Designing a minibinder against Mycoplasma pneumoniae MsrB

Our target is the peptide methionine sulfoxide reductase MsrB from Mycoplasma pneumoniae.

Here is its sequence: MSKYQKKSDGELKRTLTKLQYDVTQNAHTEPPYTNEYNRHYEKGIYVDITSGEPLFISTDKFKSGCGWPAFTKPISQDLIANYRDESHGMIRTEVRAKNSNSHLGHVFRDGPEEHGGLRYCINSAALKFIPFAEMESAGYGEYLKLFKESN

And here is the starting binder: GLKYKGYTIAHKVAFDVKGNTLGFIFVLLPGEKQDEIDPLYMVKIEKKDGKTIWTPTKLPDKDVDITADDALEIAKELYKQGLLDKPSIPPA

Here is the predicted structure of the unmutated complex.
């Protein structure tokens, strides 16, 4: 069982903005380009805003021009569940956090080939950023080792 | 592509969660490609109380001679041409 537990629906409604709630719980998509993390490249981790579970790391984030934060991979593949999505007249692969079942975004095969060819296109509203300098005090100290290889 | 004040203009369309149209206005300098840059303006088009409301917002990108009034004029021209009717950006 993950040590990260999804907050109750009542708590989510009290603590999330309407946009954050609609994106994560109702699979809405936030507007492109204007979202919080689209141009955000500070060192740190991105956690599931509904559970606090770490999902992505800043060193896997890249500039894709798609209008949303883009990652080459999650911290671990077992954190993510994939679903076929035929909405909007397209066939896409929806990505959810496996533990919380919260909607994150979609994964595409047009990412950098040197990093596996994938682009995880993720709504900022599904994420909360924890800066590297705050990770230990925020309870994420065990994830600091993920940054040793980037030095 | 549309020309405005000597600039090459490109656009993309999205919709917000309330269904309002978001027209993204790109200004392409020589050698730039649309999928490698961010838009300069977003123009939001809302239907409210029987009125259409147009709201330009400058996005932090580049310093070119395109004002909010210019972005509004560009968006209205695109709208007249039917180019803002369907999304051109897949949702995230």
């Amino acid at each position: 069982m993950s040590k990260y537990q999804k907050k109750s629906d009542g708590e989510l409604k009290r603590t999330l903005t309407k946009l954050q709630y609609d994106v994560t719980q109702n699979a809405h998509t936030e507007p492109p380009y204007t979202n919080e993390y689209n141009r955000h490249y500070e060192k740190g981790i991105y956690v599931d805003i509904t559970s606090g579970e770490p999902l992505f790391i800043s060193t896997d984030k890249f500039k894709s021009g798609c209008g949303w934060p883009a990652f080459t991979k999650p911290i671990s593949q077992d954190l993510i569940a994939n679903y076929r999505d035929e909405s909007h007249g397209m066939i896409r692969t929806e990505v959810r956090a496996k533990n919380s079942n919260s909607h994150l975004g979609h994964v595409f095969r047009d990412g950098p080939e040197e990093h596996g060819g994938l682009r995880y296109c993720i709504n900022s509203a599904a994420l909360k950023f924890i800066p590297f300098a705050e990770m230990e005090s925020a309870g994420y100290g065990e994830y600091l080792k993920l940054f040793k290889e980037s030095n | 592509g549309l020309k405005y004040k000597g600039y090459t203009i490109a656009h993309k369309v999205a919709f917000d969660v309330k269904g309002n149209t978001l027209g993204f206005i790109f200004v392409l300098l020589p050698g730039e490609k649309q999928d490698e840059i961010d838009p300069l303006y977003m123009v939001k088009i809302e239907k409210k109380d029987g009125k259409t409301i147009w709201t330009p917002t400058k996005l932090p990108d580049k310093d070119v001679d395109i004002t909010a009034d210019d972005a509004l004029e560009i968006a209205k021209e695109l709208y007249k041409q039917g180019l803002l009717d369907k999304p051109s950006i897949p949702p995230a």

Every structure and outcome we discuss is computed rather than measured, and real binding may differ.

1. We begin with Ala14Tyr, on the binder's second strand, where alanine rests against the target's Pro32. After this mutation, the predicted affinity is higher, and this design becomes the current lead. Tyrosine keeps Pro32 and also reaches target Trp68, although binder Leu22 leaves target Pro31. The large ring probably helps by covering nonpolar surface that a methyl group cannot reach.

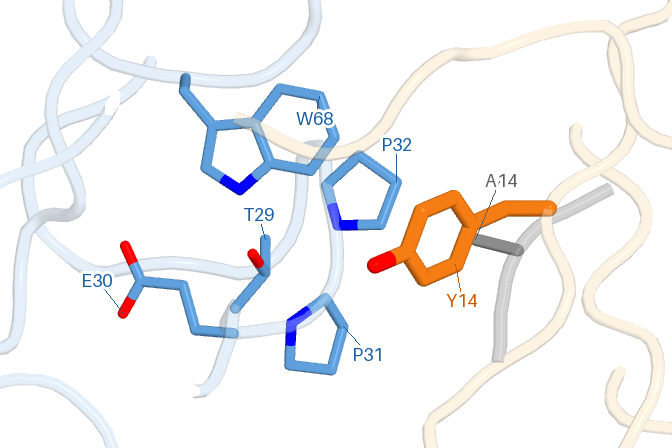
Ala14Tyr, with the old side chain gray, the new one orange, and target residues including Pro32 and Trp68 blue. Throughout, dashed lines are the polar contacts of just the one model drawn; the description keeps to bonds found in a majority of the models.

2. On the same strand, Lys12Val replaces a lysine that only grazes target Tyr33 and Gly65. Predicted affinity is greatly reduced. Valine settles against Tyr33, but the binder shifts and loses packing at target Thr34 and Arg39. A residue with little direct contact may still influence how the whole binder sits.

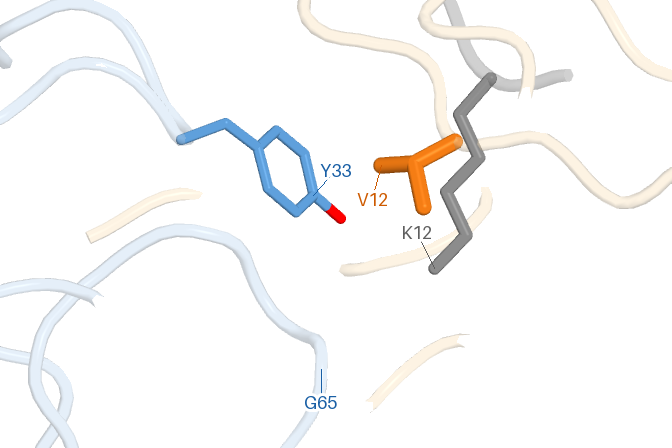
Lys12Val beside target Tyr33 and Gly65.

3. This round pairs Tyr14Ala with Pro60Ile. The tyrosine touches target Pro32 and Trp68, while the loop proline lies against target Arg39 and hydrogen-bonds to it through the backbone. This form is predicted to perform worse than the current lead. Alanine loses Trp68, isoleucine keeps the packing without the hydrogen bond, and binder Asp38 loses its salt bridge to Arg39. Either mutation could be responsible.

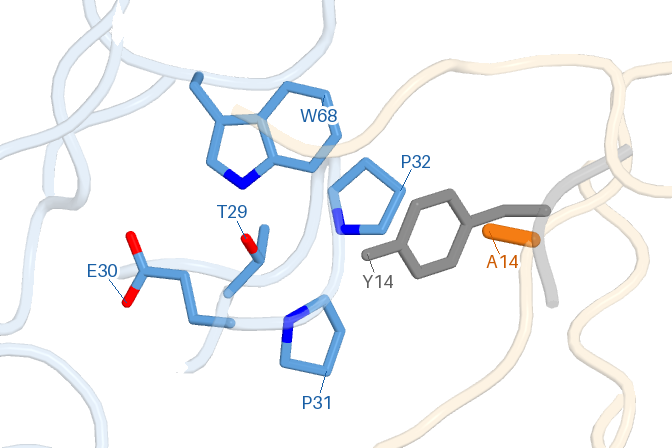
Tyr14Ala with target Pro31, Pro32 and Trp68.

4. In the binder's tail, Pro90Phe changes a residue that leans on target Met90. After the mutation, the computed affinity is lower. Phenylalanine touches the same methionine and finds no new partner, while binder Pro60 loses its packing with target Arg39. The extra bulk seems to buy nothing locally.

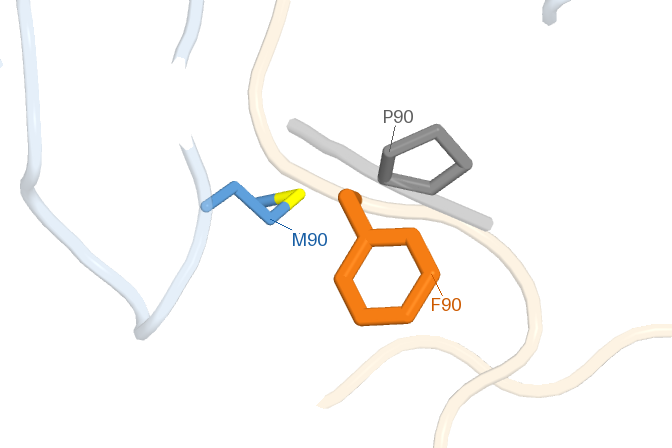
Pro90Phe next to target Met90.

5. With Tyr14Gln, we exchange the ring that spans target Pro32 and Trp68 for an amide. Expected affinity is sharply reduced. Glutamine retains only Pro32, and binder Asp38 no longer nestles against target Arg39. A flexible polar side chain is probably a poor substitute for a broad aromatic face against proline and tryptophan.

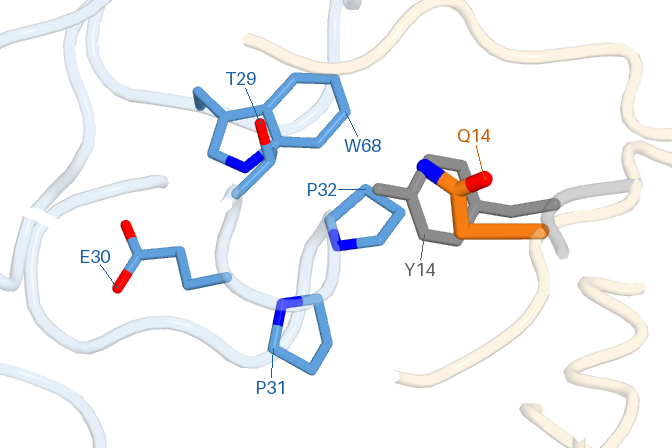
Tyr14Gln near target Pro32 and Trp68.

6. Next come Phe24Val and Pro91Thr. The phenylalanine, on the third strand, covers target Pro32 and Tyr33; the proline touches target Thr29 and His88, with a backbone hydrogen bond to Arg92. In the model, this form performs worse than the current lead. The binder repositions, valine keeps only Tyr33, and threonine moves to target Phe108 and Cys121. Losing the aromatic ring may loosen the fit, but we cannot separate the two mutations.

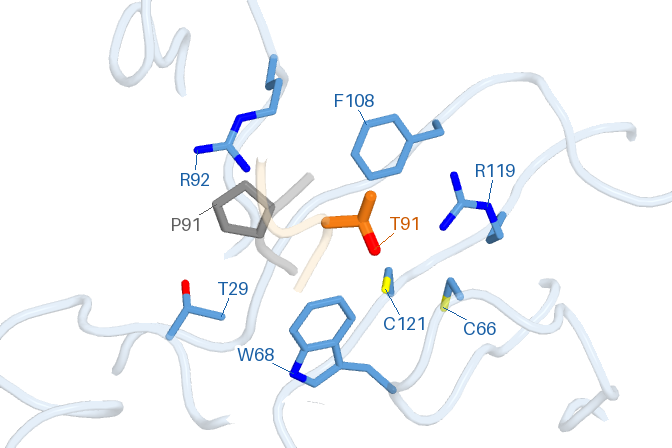
Pro91Thr among target Thr29, Arg92, Phe108 and Cys121.

7. Now Pro91Thr comes with Val17His. The loop valine skims target Thr29, and the proline contacts target Thr29, His88 and Arg92. After these mutations, the predicted affinity is lower. Histidine only brushes target His28, threonine keeps the proline's partners, and binder Tyr14 gains hydrogen bonds to the target backbone. The contacts do not explain the decline.

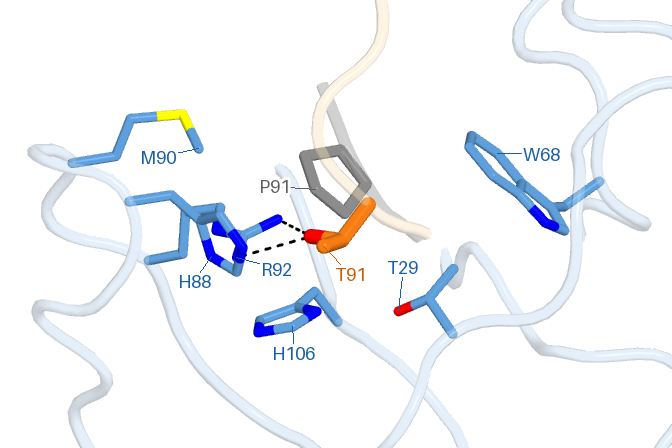
Pro91Thr with target Thr29, His88 and Arg92.

8. Ala92Tyr enlarges the binder's terminal residue, which sits against target Trp68 and Cys121 and bonds through its backbone to His106. Predicted affinity is essentially unchanged, so alanine stays. The tyrosine makes extensive contact, including hydrogen bonds to the backbone of target Cys121 and Ile122. However, the His106 bond goes and binder Tyr14 leaves Trp68, so gains and losses may cancel.

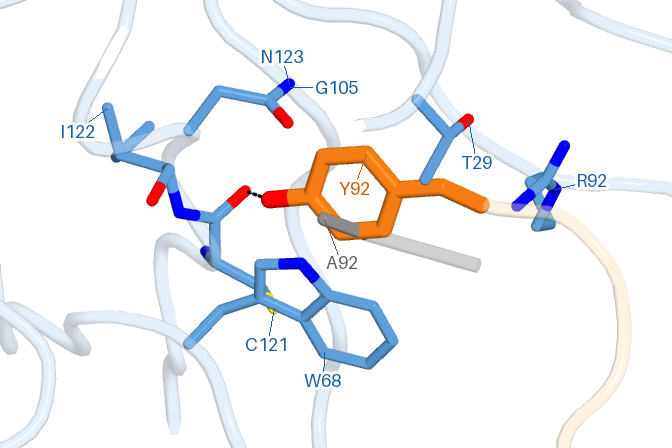
Ala92Tyr amid target Trp68, Cys121, Ile122 and Asn123.

9. On the fourth strand, Met42Thr replaces a methionine resting on target Thr34. This form is expected to perform far worse than the current lead. Threonine hardly reaches Thr34, and binder Pro60 loses its packing against target Arg39. Methionine's long, flexible side chain may bridge a gap that a short polar one leaves open.

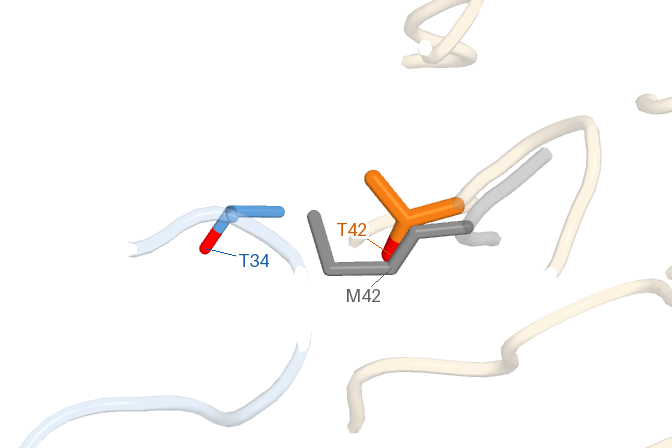
Met42Thr opposite target Thr34.

10. Pro90Ile and Pro91Ser change neighbouring prolines, the first touching target Met90 and the second target Thr29, His88 and Arg92. After both, the predicted affinity is slightly higher, and the pair joins Tyr14 in the current lead. Isoleucine spans His88 and Met90, while serine touches Thr29 and hydrogen-bonds to Arg92. Binder Tyr14 trades target Trp68 for the stretch from Thr29 to Pro31. Broader nonpolar contact at binder position 90 may contribute to the small gain.

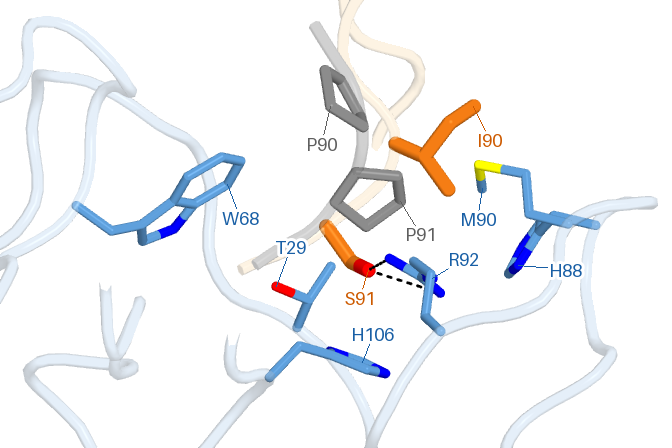
Pro90Ile and Pro91Ser with target Thr29, His88, Met90 and Arg92.

11. Asp38Trp replaces a loop aspartate that lies against target Arg39 in a salt bridge. Computed affinity is greatly reduced. The model cannot place this binder reliably, so we have no new contacts to interpret. Plausibly, the bulky neutral ring both removes the charge pairing and crowds the site.

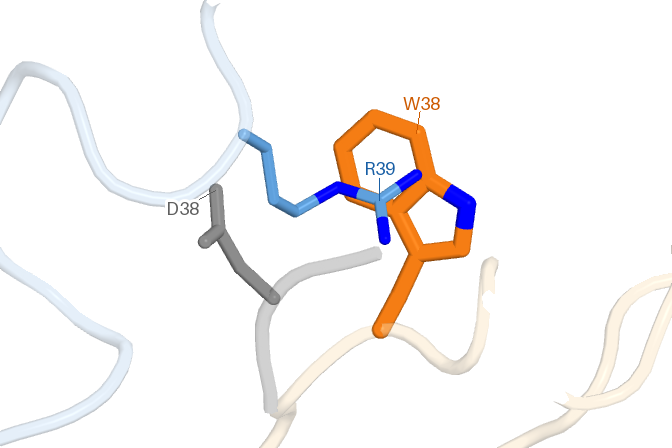
Asp38Trp and target Arg39, with the old binder overlaid on the new pose.

12. We turn to Phe24Met with Met42Ser. The phenylalanine covers target Pro32 and Tyr33, while in the current lead the methionine only lightly meets target Thr34. This form is predicted to perform far worse than the current lead. The binder shifts, its new Met24 scarcely meets either ring, and serine finds no stable partner. Both positions probably help seat the strands, though their shares of the loss are unknown.

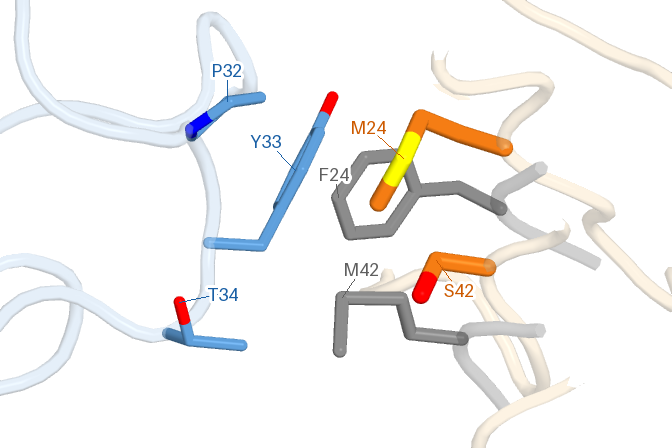
Phe24Met and Met42Ser facing target Pro32, Tyr33 and Thr34.

13. Ile90Pro restores proline where isoleucine contacts target His88 and Met90, leaving binder Ser91 in place. After this reversal, the modelled affinity is much lower. Proline gives up Met90 and takes up target Thr29, Trp68 and Arg92, while binder Ile89 leaves target Pro32. The tail positions appear to depend on each other: serine at 91 is tolerated beside isoleucine but poorly beside proline.

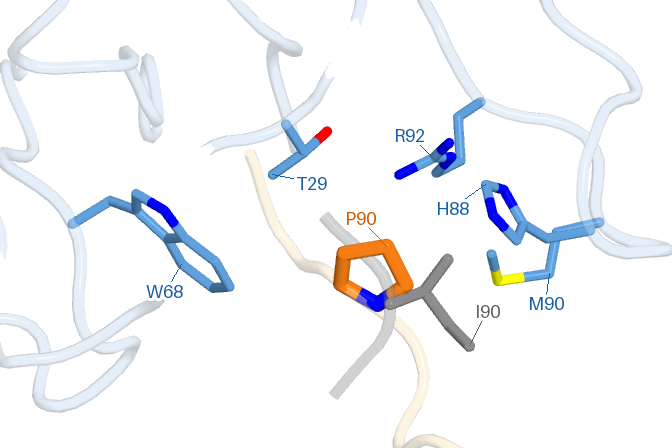
Ile90Pro with target Thr29, Trp68, His88, Met90 and Arg92.

14. This round combines Tyr14Ala and Ser91Pro. The tyrosine lies along target Thr29, Pro31 and Pro32 and bonds to the Glu30 backbone; the serine contacts target Thr29 and Arg92. Predicted affinity is steeply reduced. Alanine holds only Pro32. Proline keeps the serine's partners and adds target Met90, but binder Ile90 loses both that residue and target His88. The first round makes the missing tyrosine a likely contributor.

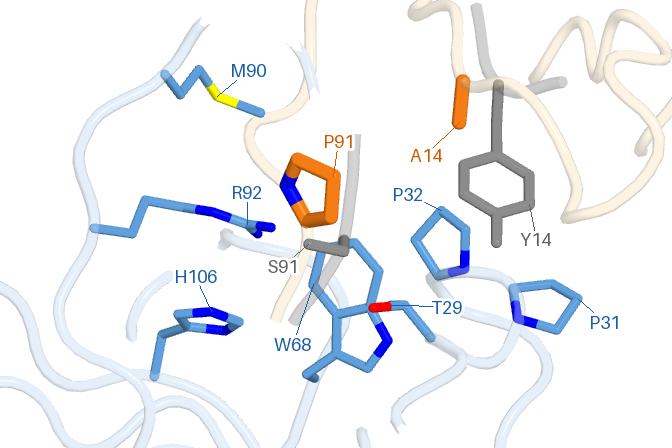
Tyr14Ala and Ser91Pro with target Thr29, Pro32, Met90 and Arg92.

15. Now we take Tyr14Leu with Ala92Tyr. The old tyrosine follows the target loop from Thr29 to Pro32; the alanine touches target Trp68, Cys121 and Asn123, with backbone bonds to Thr29 and His106. In the prediction, this form performs far worse than the current lead. Leucine reaches only Pro32, and the terminal tyrosine moves to target Cys66 and Arg119. Ala92Tyr was neutral in an earlier background, which suggests, without proving, that leucine cannot replace the ring.

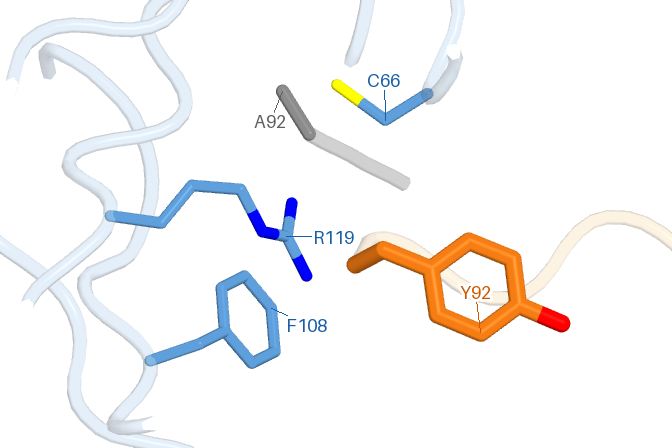
Ala92Tyr near target Cys66, Phe108 and Arg119, with the old binder overlaid on the new pose.

16. Val17Tyr comes with Ser91Pro. The valine grazes target His28, and the serine touches target Thr29 and hydrogen-bonds to Arg92. After these mutations, the predicted affinity is higher, and both enter the current lead. The new tyrosine still only brushes His28, while proline keeps Thr29 and bonds to Arg92 through its backbone. Binder Ile90 gains target Phe108, and binder Tyr14 returns to target Trp68. Proline may stiffen the tail in a useful shape, but neither mutation is tested alone.

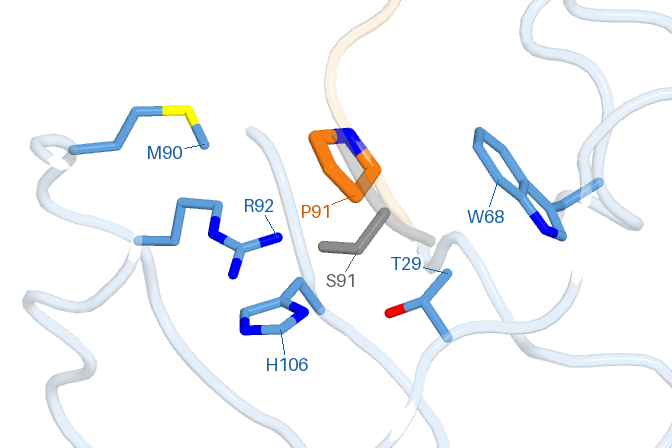
Ser91Pro beside target Thr29, Trp68 and Arg92.

17. Next are Tyr14Ala and Pro91Tyr, replacing the ring against target Pro32 and Trp68 and the proline at target Thr29 and Arg92. Expected affinity is greatly reduced. Binder Tyr91 makes many contacts, including hydrogen bonds to target Asn123 and the Leu104 backbone. Yet alanine misses Trp68, binder Ile90 leaves target Phe108, and binder Ala92 loses its bonds to target Thr29 and His106. The new ring may displace its neighbours, compounding the loss at position 14.

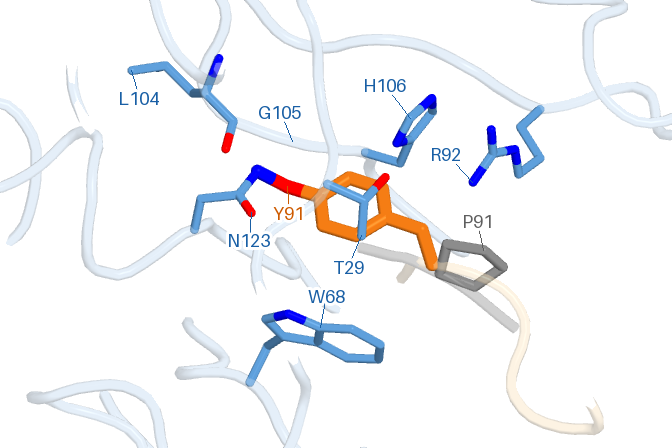
Pro91Tyr among target Trp68, Leu104, His106 and Asn123.

18. Pro39Gly and Pro91Ile replace one loop proline resting on target Tyr33 and another contacting target Thr29 and Arg92. This form is predicted to perform far worse than the current lead. No dependable arrangement of the complex emerges, so contacts cannot tell us why. Removing prolines, especially for flexible glycine, may leave the loops less able to hold their shape.

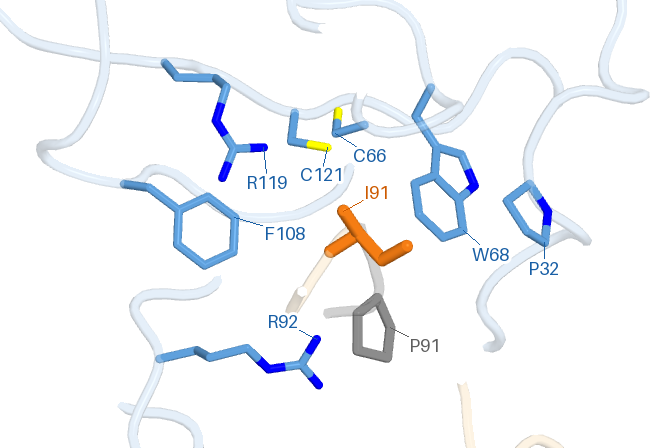
Pro91Ile with target Trp68, Arg92, Phe108 and Cys121.

The best design overall comes from round 16 and carries Ala14Tyr, Val17Tyr and Pro90Ile, with the original proline back at 91. It is predicted to bind far better than the starting design, and its interface is modelled with confidence.

Here is its sequence: GLKYKGYTIAHKVYFDYKGNTLGFIFVLLPGEKQDEIDPLYMVKIEKKDGKTIWTPTKLPDKDVDITADDALEIAKELYKQGLLDKPSIIPA

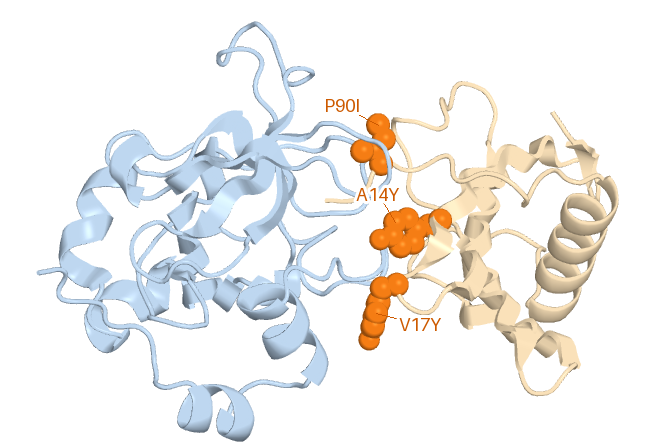
The final complex, with the target pale blue, the binder pale orange, and side chains that differ from the start as orange spheres.

So what does this target want? The predictions favor aromatic and nonpolar side chains over its Pro32, Tyr33 and Trp68. The clearest case is tyrosine at binder position 14, which reaches beyond Pro32 where alanine, glutamine and leucine do not. Binder Phe24, Phe26 and Pro39 gather around target Tyr33, the binder's long Met42 meets target Thr34, and its acidic Asp38 pairs with target Arg39, with binder Pro60 alongside.

In the binder's tail, the predictions favor Ile89 against target Trp68 and Ile90 against target Phe108, followed by a compact Pro91 and Ala92, whose backbones bond to target Arg92, Thr29 and His106. Binder Tyr17 is retained, though its own contribution is unresolved. The predictions argue against shrinking the binder's aromatic residues, and against valine at 12, tryptophan at 38 or a short polar residue at 42. Nor do they reward the large rings tried in the tail, whose added contacts come with losses elsewhere.